# A nanobody against a strand-and-helix patch of thymidylate synthase

The surface this nanobody covers is a largely hydrophobic patch where a strand lies beside a helix. The target is a Lactobacillaceae protein annotated as thymidylate synthase, possibly one domain of it. All structures and binding effects here are computed, and none is measured.

Target sequence: MEQNDAQKTPISFKGYRIKKLEYGLDVKVSKSDIEIQYGVSKDKKLGQVTITVNFNDESKNSHGILVVTGQFDLEDNLTEDQLHIFLGQNGAAILYPYVRSILSMITALDDNRVKILPTLNFVNLAKNNKIKREQ

Starting nanobody: QVQLVESGGGLVQAGGSLRLSCAASGSISSFNPVGWYRQAPGKQRELVAAILSPGHTIYADSVKGRFTLSRDNAKNTVYLQMNSLKPEDTAVYYCNVVAGQEYWGQGTQVTVSS

Predicted complex (target, then binder):
């Protein structure tokens, strides 16, 4: 048997798209938060994770909304509990570093300080129902 | 692991041009964010230009119209074409690629003389 140090997972990241990006002094944001949702295609072969960031940068009086959607290939026959863990939890953990970096790049264009999103514990978010299943 | 090597920096007179290159050791895909930052002595590092995703390229106001960011995925290389250079463009320029985590080059010096 070949020894394989790479972690095998039933999902495969295929990339992301920016669905929405608004940033500036005129962008209204009611509160700073990070929302995480995931969804699955009808045939359950494709998964999607969406991270929505509403942010205020008080040091720059800047406001913004960033919506990023990640695409994943899924193994056959995943249960709903497995989808929550592998797509919702693990998929969000794969997508989030991209979201952090994109936000940092956007806010680095101002001549002020860069906004850096916090580290997140995706195991705890998933356990606490903070990662939502899309209809 | 991704290793990044910048090249193309140097000394140039104001009004001149330089083309910076950032070669990556591994495959980078079109969705991997890439960018160029610069840092002048005693200043904070600032973003110059970035490709956030296909079709989403951003530039600092100070360089719009003068600098062009592009990528060649077949060569795993990111380019920054710098035209109409000014003394205030003098800085160390750093390449950045995001592929699961952030990767940085060691920087290349650009010096623009009057």
């Amino acid at each position: 048997m070949e020894q394989n140090d790479a972690q095998k997972t039933p999902i495969s990241f295929k990339g992301y798209r920016i669905k929405k990006l608004e940033y500036g002094l005129d962008v209204k944001v009611s509160k700073s938060d990070i929302e995480i949702q995931y969804g699955v295609s009808k045939d359950k072969k494709l998964g999607q994770v969406t991270i929505t960031v509403n942010f205020n940068d008080e040091s720059k009086n800047s406001h913004g909304i960033l919506v990023v959607t990640g695409q994943f290939d899924l193994e056959d026959n995943l249960t709903e509990d497995q989808l929550h863990i592998f797509l919702g939890q693990n998929g969000a953990a794969i997508l989030y570093p991209y979201v952090r970096s994109i936000l940092s790049m956007i806010t680095a264009l101002d001549d002020n300080r860069v906004k850096i999103l916090p580290t997140l514990n995706f195991v705890n978010l998933a356990k606490n129902n903070k990662i939502k299943r899309e209809q | 692991q991704v290793q990044l090597v910048e090249s193309g920096g140097g000394l140039v007179q104001a009004g001149g041009s330089l083309r910076l290159s950032c070669a990556a050791s591994g495959s980078i895909s079109s969705f991997n964010p890439v960018g160029w930052y610069r840092q002048a002595p005693g200043k904070q590092r600032e973003l110059v230009a970035a490709i956030l995703s296909p079709g989403h390229t951003i530039y600092a106001d100070s360089v719009k119209g003068r600098f062009t960011l592009s990528r060649d995925n077949a060569k795993n290389t990111v380019y920054l074409q710098m035209n109409s250079l000014k003394p205030e463009d003098t800085a160390v320029y750093y390449c950045n690629v995001v592929a699961g985590q952030e990767y940085w080059g060691q920087g290349t010096q650009v010096t623009v003389s009057s």

Numbering runs sequentially along each chain rather than by an antibody scheme. The target's strand presents Y16 and I18, and its helix presents Y98, S101, I102, M105, I106 and L109. Binder P33 in CDR1 and L52 in CDR2 each touch both elements. CDR3 meets the helix near target Y98, while binder L47 and I58 cover the L109 end. Each candidate is built on the baseline, the best design so far, and compared with it.

## CDR1 and CDR2 across the patch

The candidate carrying S53D is predicted to bind far more weakly than the baseline. Binder S53 rests against target Y16 and I18, but with aspartate the complex has no reliable pose. A charge beside these side chains may be costly in this background, though no contacts are available to test the idea.

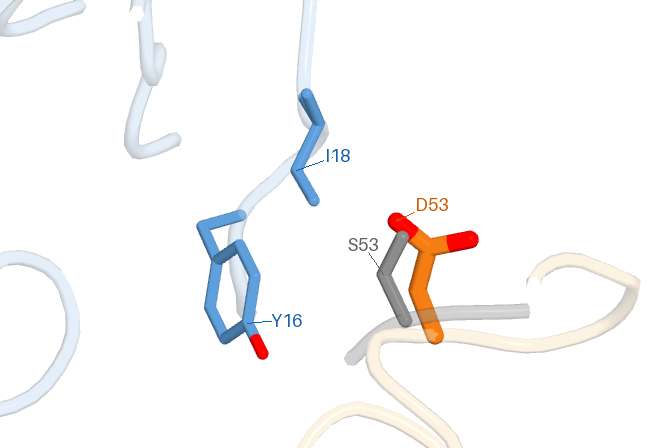
Binder S53D beside target Y16 and I18, with the old side chain gray, the new one orange and target residues blue. Here and below, any dashes link polar atoms that lie close in one sampled model; the text goes by what most predictions agree on, which may be fewer bonds.

In silico, V34A should raise affinity. Either side chain only grazes target M105, and the changes occur nearby. Binder F31 gives up its contacts with target G15 and Y16, including a backbone hydrogen bond. Binder N32 now packs against Y16 and hydrogen-bonds to it, and P33 reaches target I102. The smaller residue may let CDR1 settle differently. This candidate becomes the baseline.

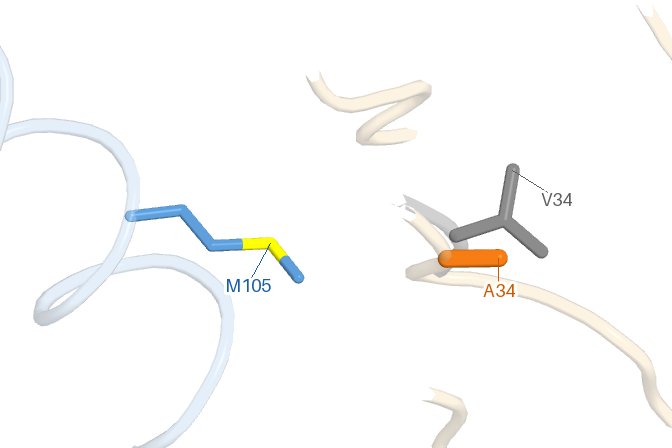
Binder V34A with target M105.

Together, N32D and Y59L are predicted to weaken the interaction greatly. Binder position 32 loses its packing and hydrogen bond with target Y16 and bonds to target Y98 instead, which P33 now also touches. Position 59 remains marginal to target L109. Losing the hold on Y16 is a plausible cause, but neither mutation is isolated.

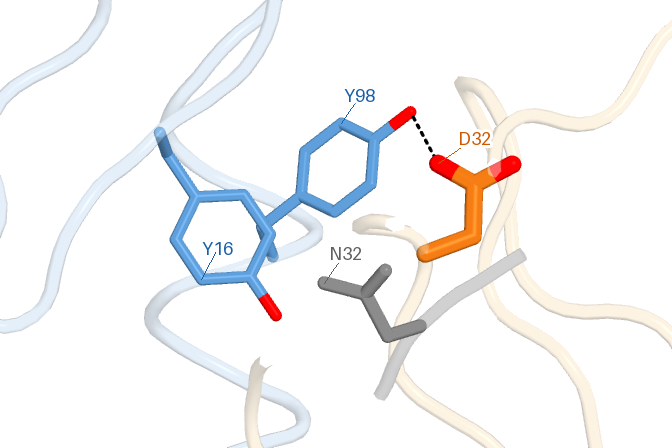
Binder N32D with target Y16 and Y98.

The Y59I substitution is computed to be roughly neutral for affinity. Tyrosine and isoleucine both make only glancing contact with target L109, so the aromatic ring seems to contribute little. The baseline keeps Y59.

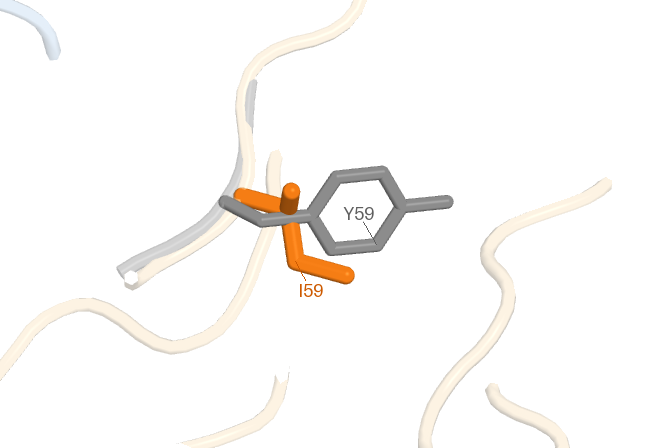
Binder Y59I, with no target residue near enough to draw.

P33N with I58V makes for a far worse predicted binder. In the baseline, binder P33 contacts target Y16, I102 and M105, and binder I58 covers M105 and L109. The candidate has no dependable pose. Asparagine brings polarity to a nonpolar site and valine shortens a packing side chain, so either could be responsible.

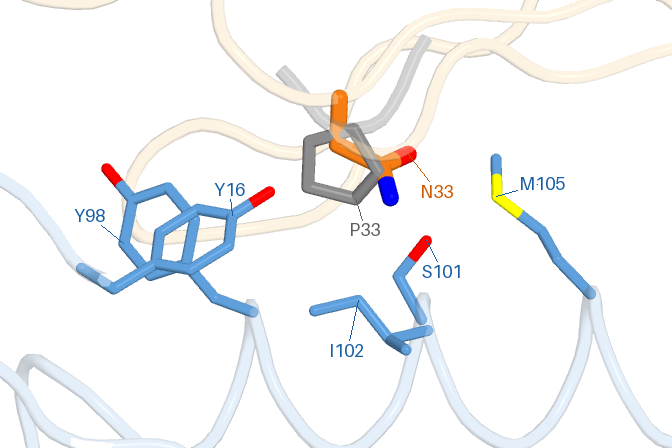
Binder P33N with target Y16, Y98, S101, I102 and M105.

## The loops along the target strand

The candidate carrying S53D and G55S is predicted to outperform the baseline. Where serine touches only target I18, binder D53 packs against Y16 and I18 and hydrogen-bonds to the I18 backbone. Binder L52 and H56 also gain contact with I18, while S55 just brushes target R17. An exposed backbone group offers a polar partner on an otherwise greasy surface. Since S53D alone fares badly in the starting design, its effect appears to depend on G55S, V34A or both. Both new mutations enter the baseline.

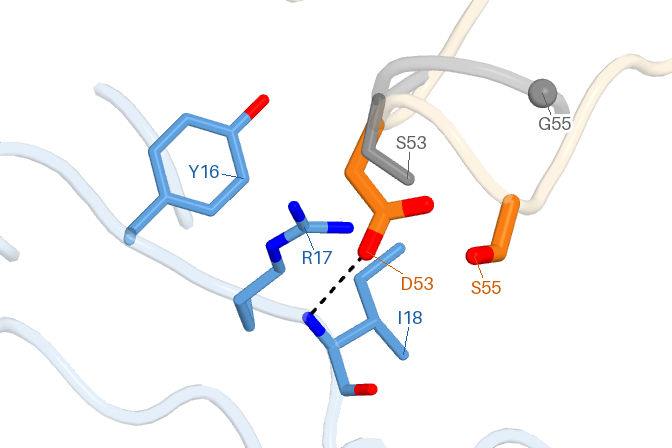
Binder S53D and G55S with target Y16, R17 and I18.

In silico, N32I with H56W should lower affinity. Binder I32 still lies against target Y16, but its side chain cannot hydrogen-bond. W56 extends from target I18 to L21, and binder Q44 gains a hydrogen bond to target N112. These additions evidently bring no net benefit, and the cost cannot be assigned to one mutation.

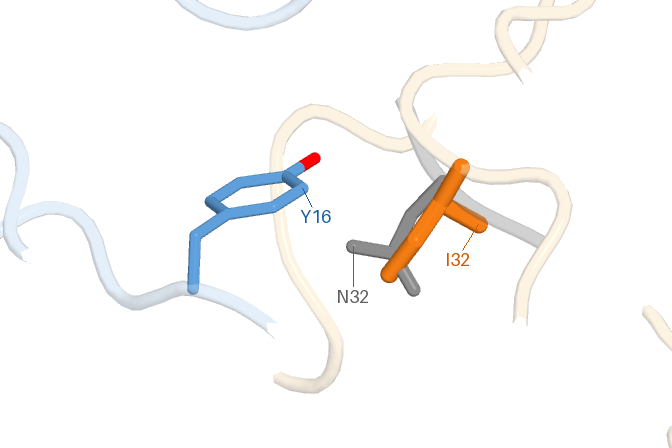
Binder N32I with target Y16.

L52V and S55Q together are expected to weaken the interaction sharply. Binder V52 keeps the backbone hydrogen bond to target Y16 and the packing with I18 and M105, but no longer reaches I102 or I106. Q55 has no lasting contact. Target I18 also loses its hydrogen bond with binder D53 and its contact with H56. Valine may be too short to span strand and helix, although Q55 could also disturb the loop.

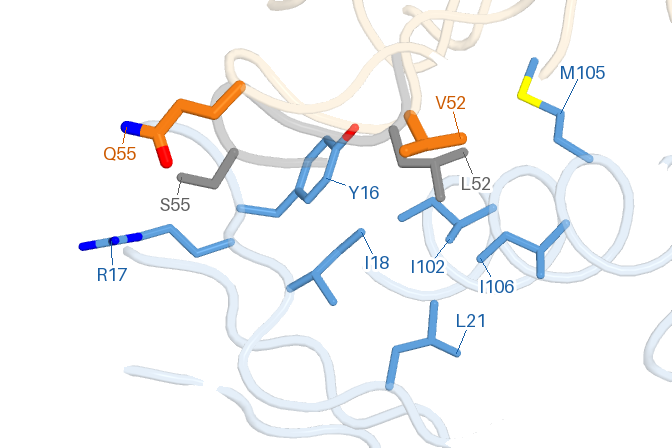
Binder L52V and S55Q with target Y16, R17, I18, L21, I102, M105 and I106.

The H56W substitution alone greatly reduces predicted affinity. Tryptophan contacts target I18 as histidine does, and binder V98 picks up target P97, but binder D53 loses its hydrogen bond to the I18 backbone. The larger ring may displace CDR2. The contacts do not settle why the penalty is milder alongside N32I.

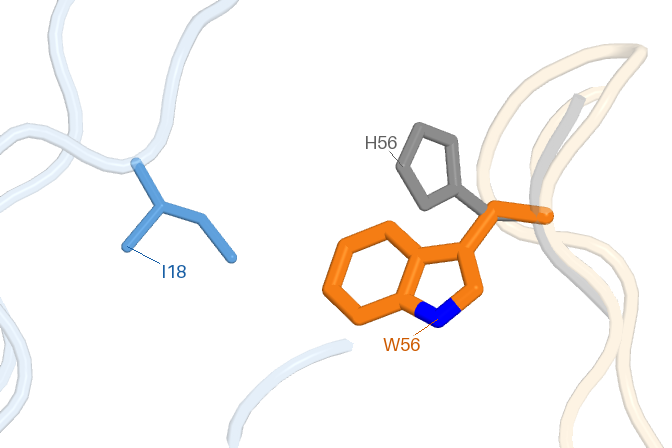
Binder H56W with target I18.

## The helix face and its strand border

S30N with P33L makes for a much poorer modelled binder. Binder S30 is peripheral, only skimming target Y98, whereas P33 sits among target Y16, I102 and M105. No trustworthy pose emerges. Proline's central position makes its replacement a suspect, but S30N may share the blame.

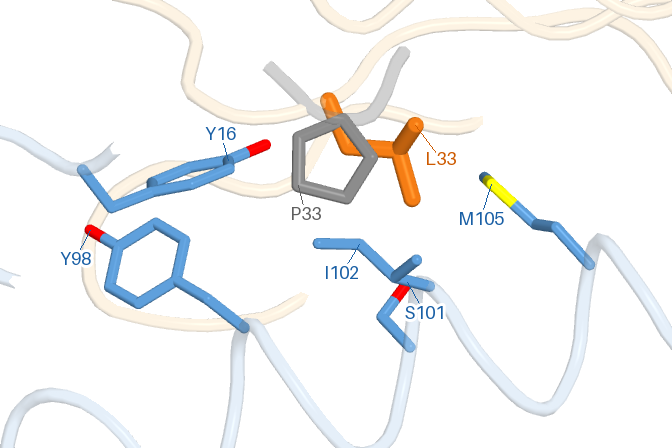
Binder P33L with target Y16, Y98, S101, I102 and M105.

The candidate carrying V98F and A99N is predicted to bind better than the baseline. Binder V98 contacts only target Y98, while F98 spreads across P97, Y98 and S101. A broad aromatic ring is well suited to lying against proline and tyrosine. Position 99 scarcely meets target Y98 before or after, so the contacts point toward F98 without isolating it. The baseline takes both mutations.

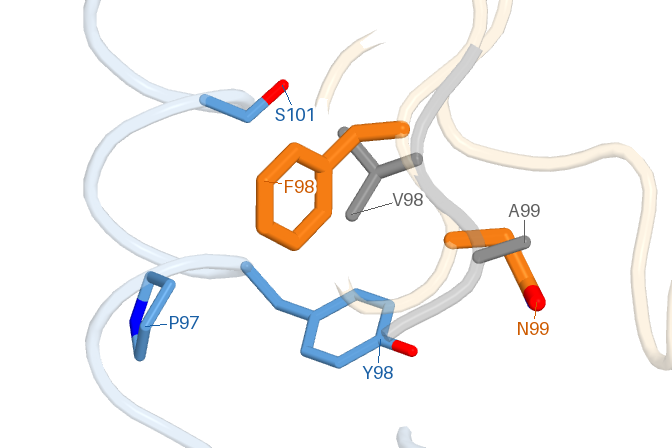
Binder V98F and A99N with target P97, Y98 and S101.

In silico, D53Y should lower affinity steeply. Binder D53 fits against target Y16 and I18 and bonds to the I18 backbone, whereas the tyrosine variant cannot be placed with confidence. The ring is probably too large to reproduce that close polar contact.

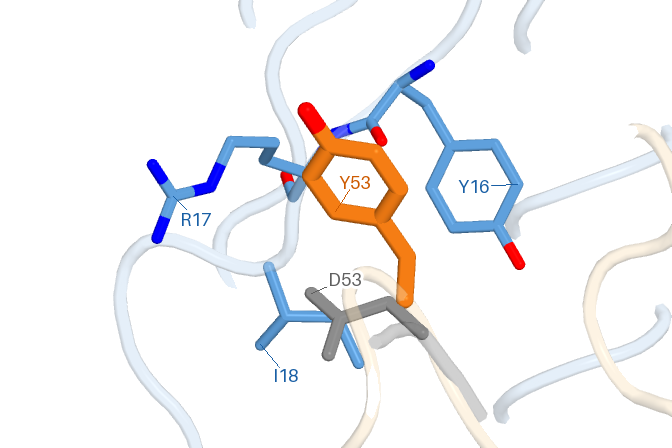
Binder D53Y with target Y16, R17 and I18.

L52E combined with I58M is predicted to weaken the interaction severely. Binder L52 normally nestles among target I18, I102, M105 and I106, and I58 covers M105, I106 and L109. The candidate yields no credible pose. Burying glutamate among nonpolar residues is the likelier problem, though methionine is not tested alone.

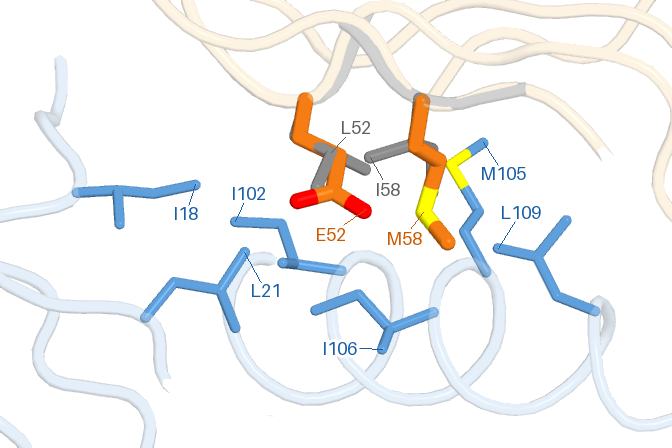
Binder L52E and I58M with target I18, L21, I102, M105, I106 and L109.

The P33L and N99I substitutions reduce predicted affinity. Binder L33 keeps proline's contacts with target Y98, I102 and M105 but loses Y16, and binder N32 loses its hydrogen bond to Y16 too. Position 99 stays at the fringe. Leucine can therefore occupy this site, but proline's rigid ring may be what holds CDR1 against the strand.

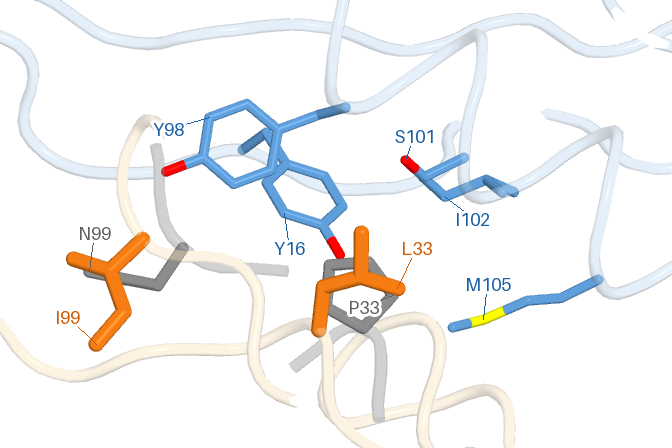
Binder P33L and N99I with target Y16, Y98, S101, I102 and M105.

## CDR2 and the rim of the interface

D53M with N99Y makes for a far weaker predicted binder. Binder M53 retains contact with target I18 but loses the backbone hydrogen bond and the packing against Y16. Binder L52 also lets go of target I102, and H56 of I18. Y99 hardly touches target Y98. The losses cluster in CDR2, suggesting that aspartate helps seat this loop, although a cost from Y99 remains possible.

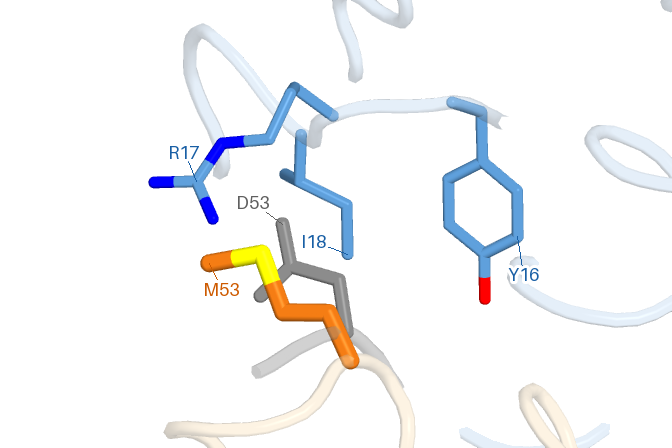
Binder D53M with target Y16, R17 and I18.

The candidate carrying N99S is predicted to bind about as well as the baseline. Both residues sit at the edge of target Y98, which suggests asparagine has no special role here. The baseline retains N99.

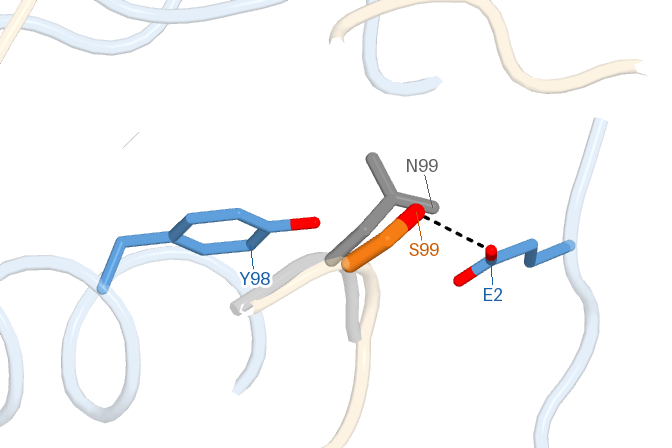
Binder N99S with target E2 and Y98.

In silico, G35D with S55P should lower affinity markedly. Binder G35 and S55 have only faint contact with target M105 and R17, respectively, yet the candidate has no convincing pose. The old contacts do not explain this. Aspartate may crowd the space near M105, or proline may distort the CDR2 turn.

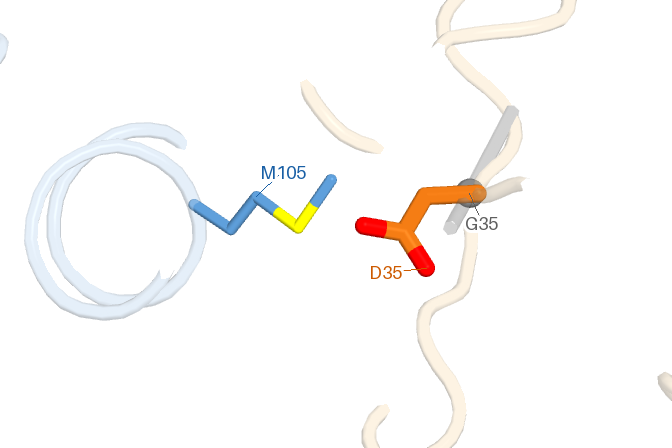
Binder G35D with target M105.

L52K is expected to weaken the interaction greatly. Leucine's contacts with target I18, I102, M105 and I106 give way to a complex with no reliable pose. Together with the glutamate candidate, this suggests that the site disfavors charge of either sign.

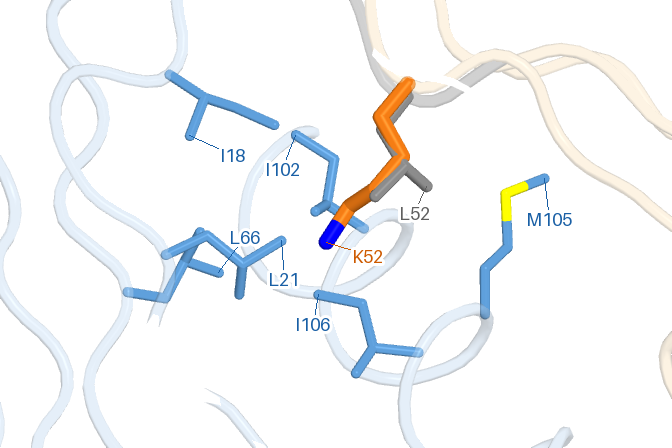
Binder L52K with target I18, L21, L66, I102, M105 and I106.

## The resulting interface

The best design carries V34A, S53D, G55S, V98F and A99N. It is predicted to bind far better than the starting nanobody, and its interface is modelled with confidence.

Final nanobody: QVQLVESGGGLVQAGGSLRLSCAASGSISSFNPAGWYRQAPGKQRELVAAILDPSHTIYADSVKGRFTLSRDNAKNTVYLQMNSLKPEDTAVYYCNVFNGQEYWGQGTQVTVSS

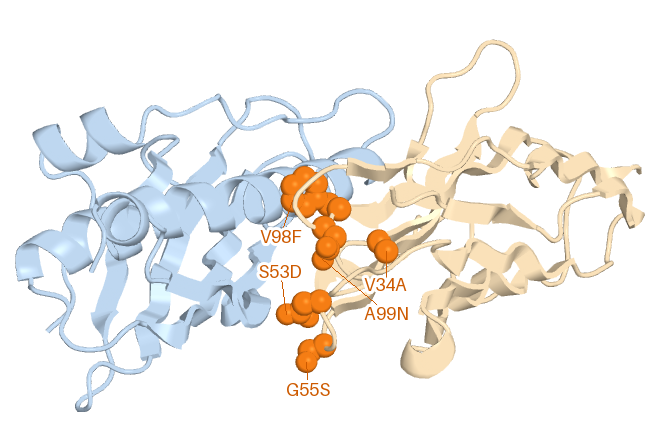
The whole final complex, with the target pale blue, the binder pale orange and side chains that differ from the start as orange spheres.

The predictions favor a nonpolar center that bridges strand and helix. Leucine at binder position 52 fills the space among target I18, I102, M105 and I106, and proline at 33 links Y16 to the helix. Binder L47 and I58 cover the L109 end, while an aromatic residue at 98 suits target P97, Y98 and S101.

Around that center, the models favor well-placed hydrogen bonds. Binder N32 and the L52 backbone bond to target Y16, and the G100 backbone bonds to target Y98. Binder D53 bonds to the I18 backbone, but is favored only in the company of A34 and S55. Positions 59 and 99 each tolerate at least one alternative.

The predictions argue against charge at binder position 52 and bulky side chains at 53 or 56. With less certainty, because these mutations come in pairs, they also argue against shortening L52 or replacing N32 or P33.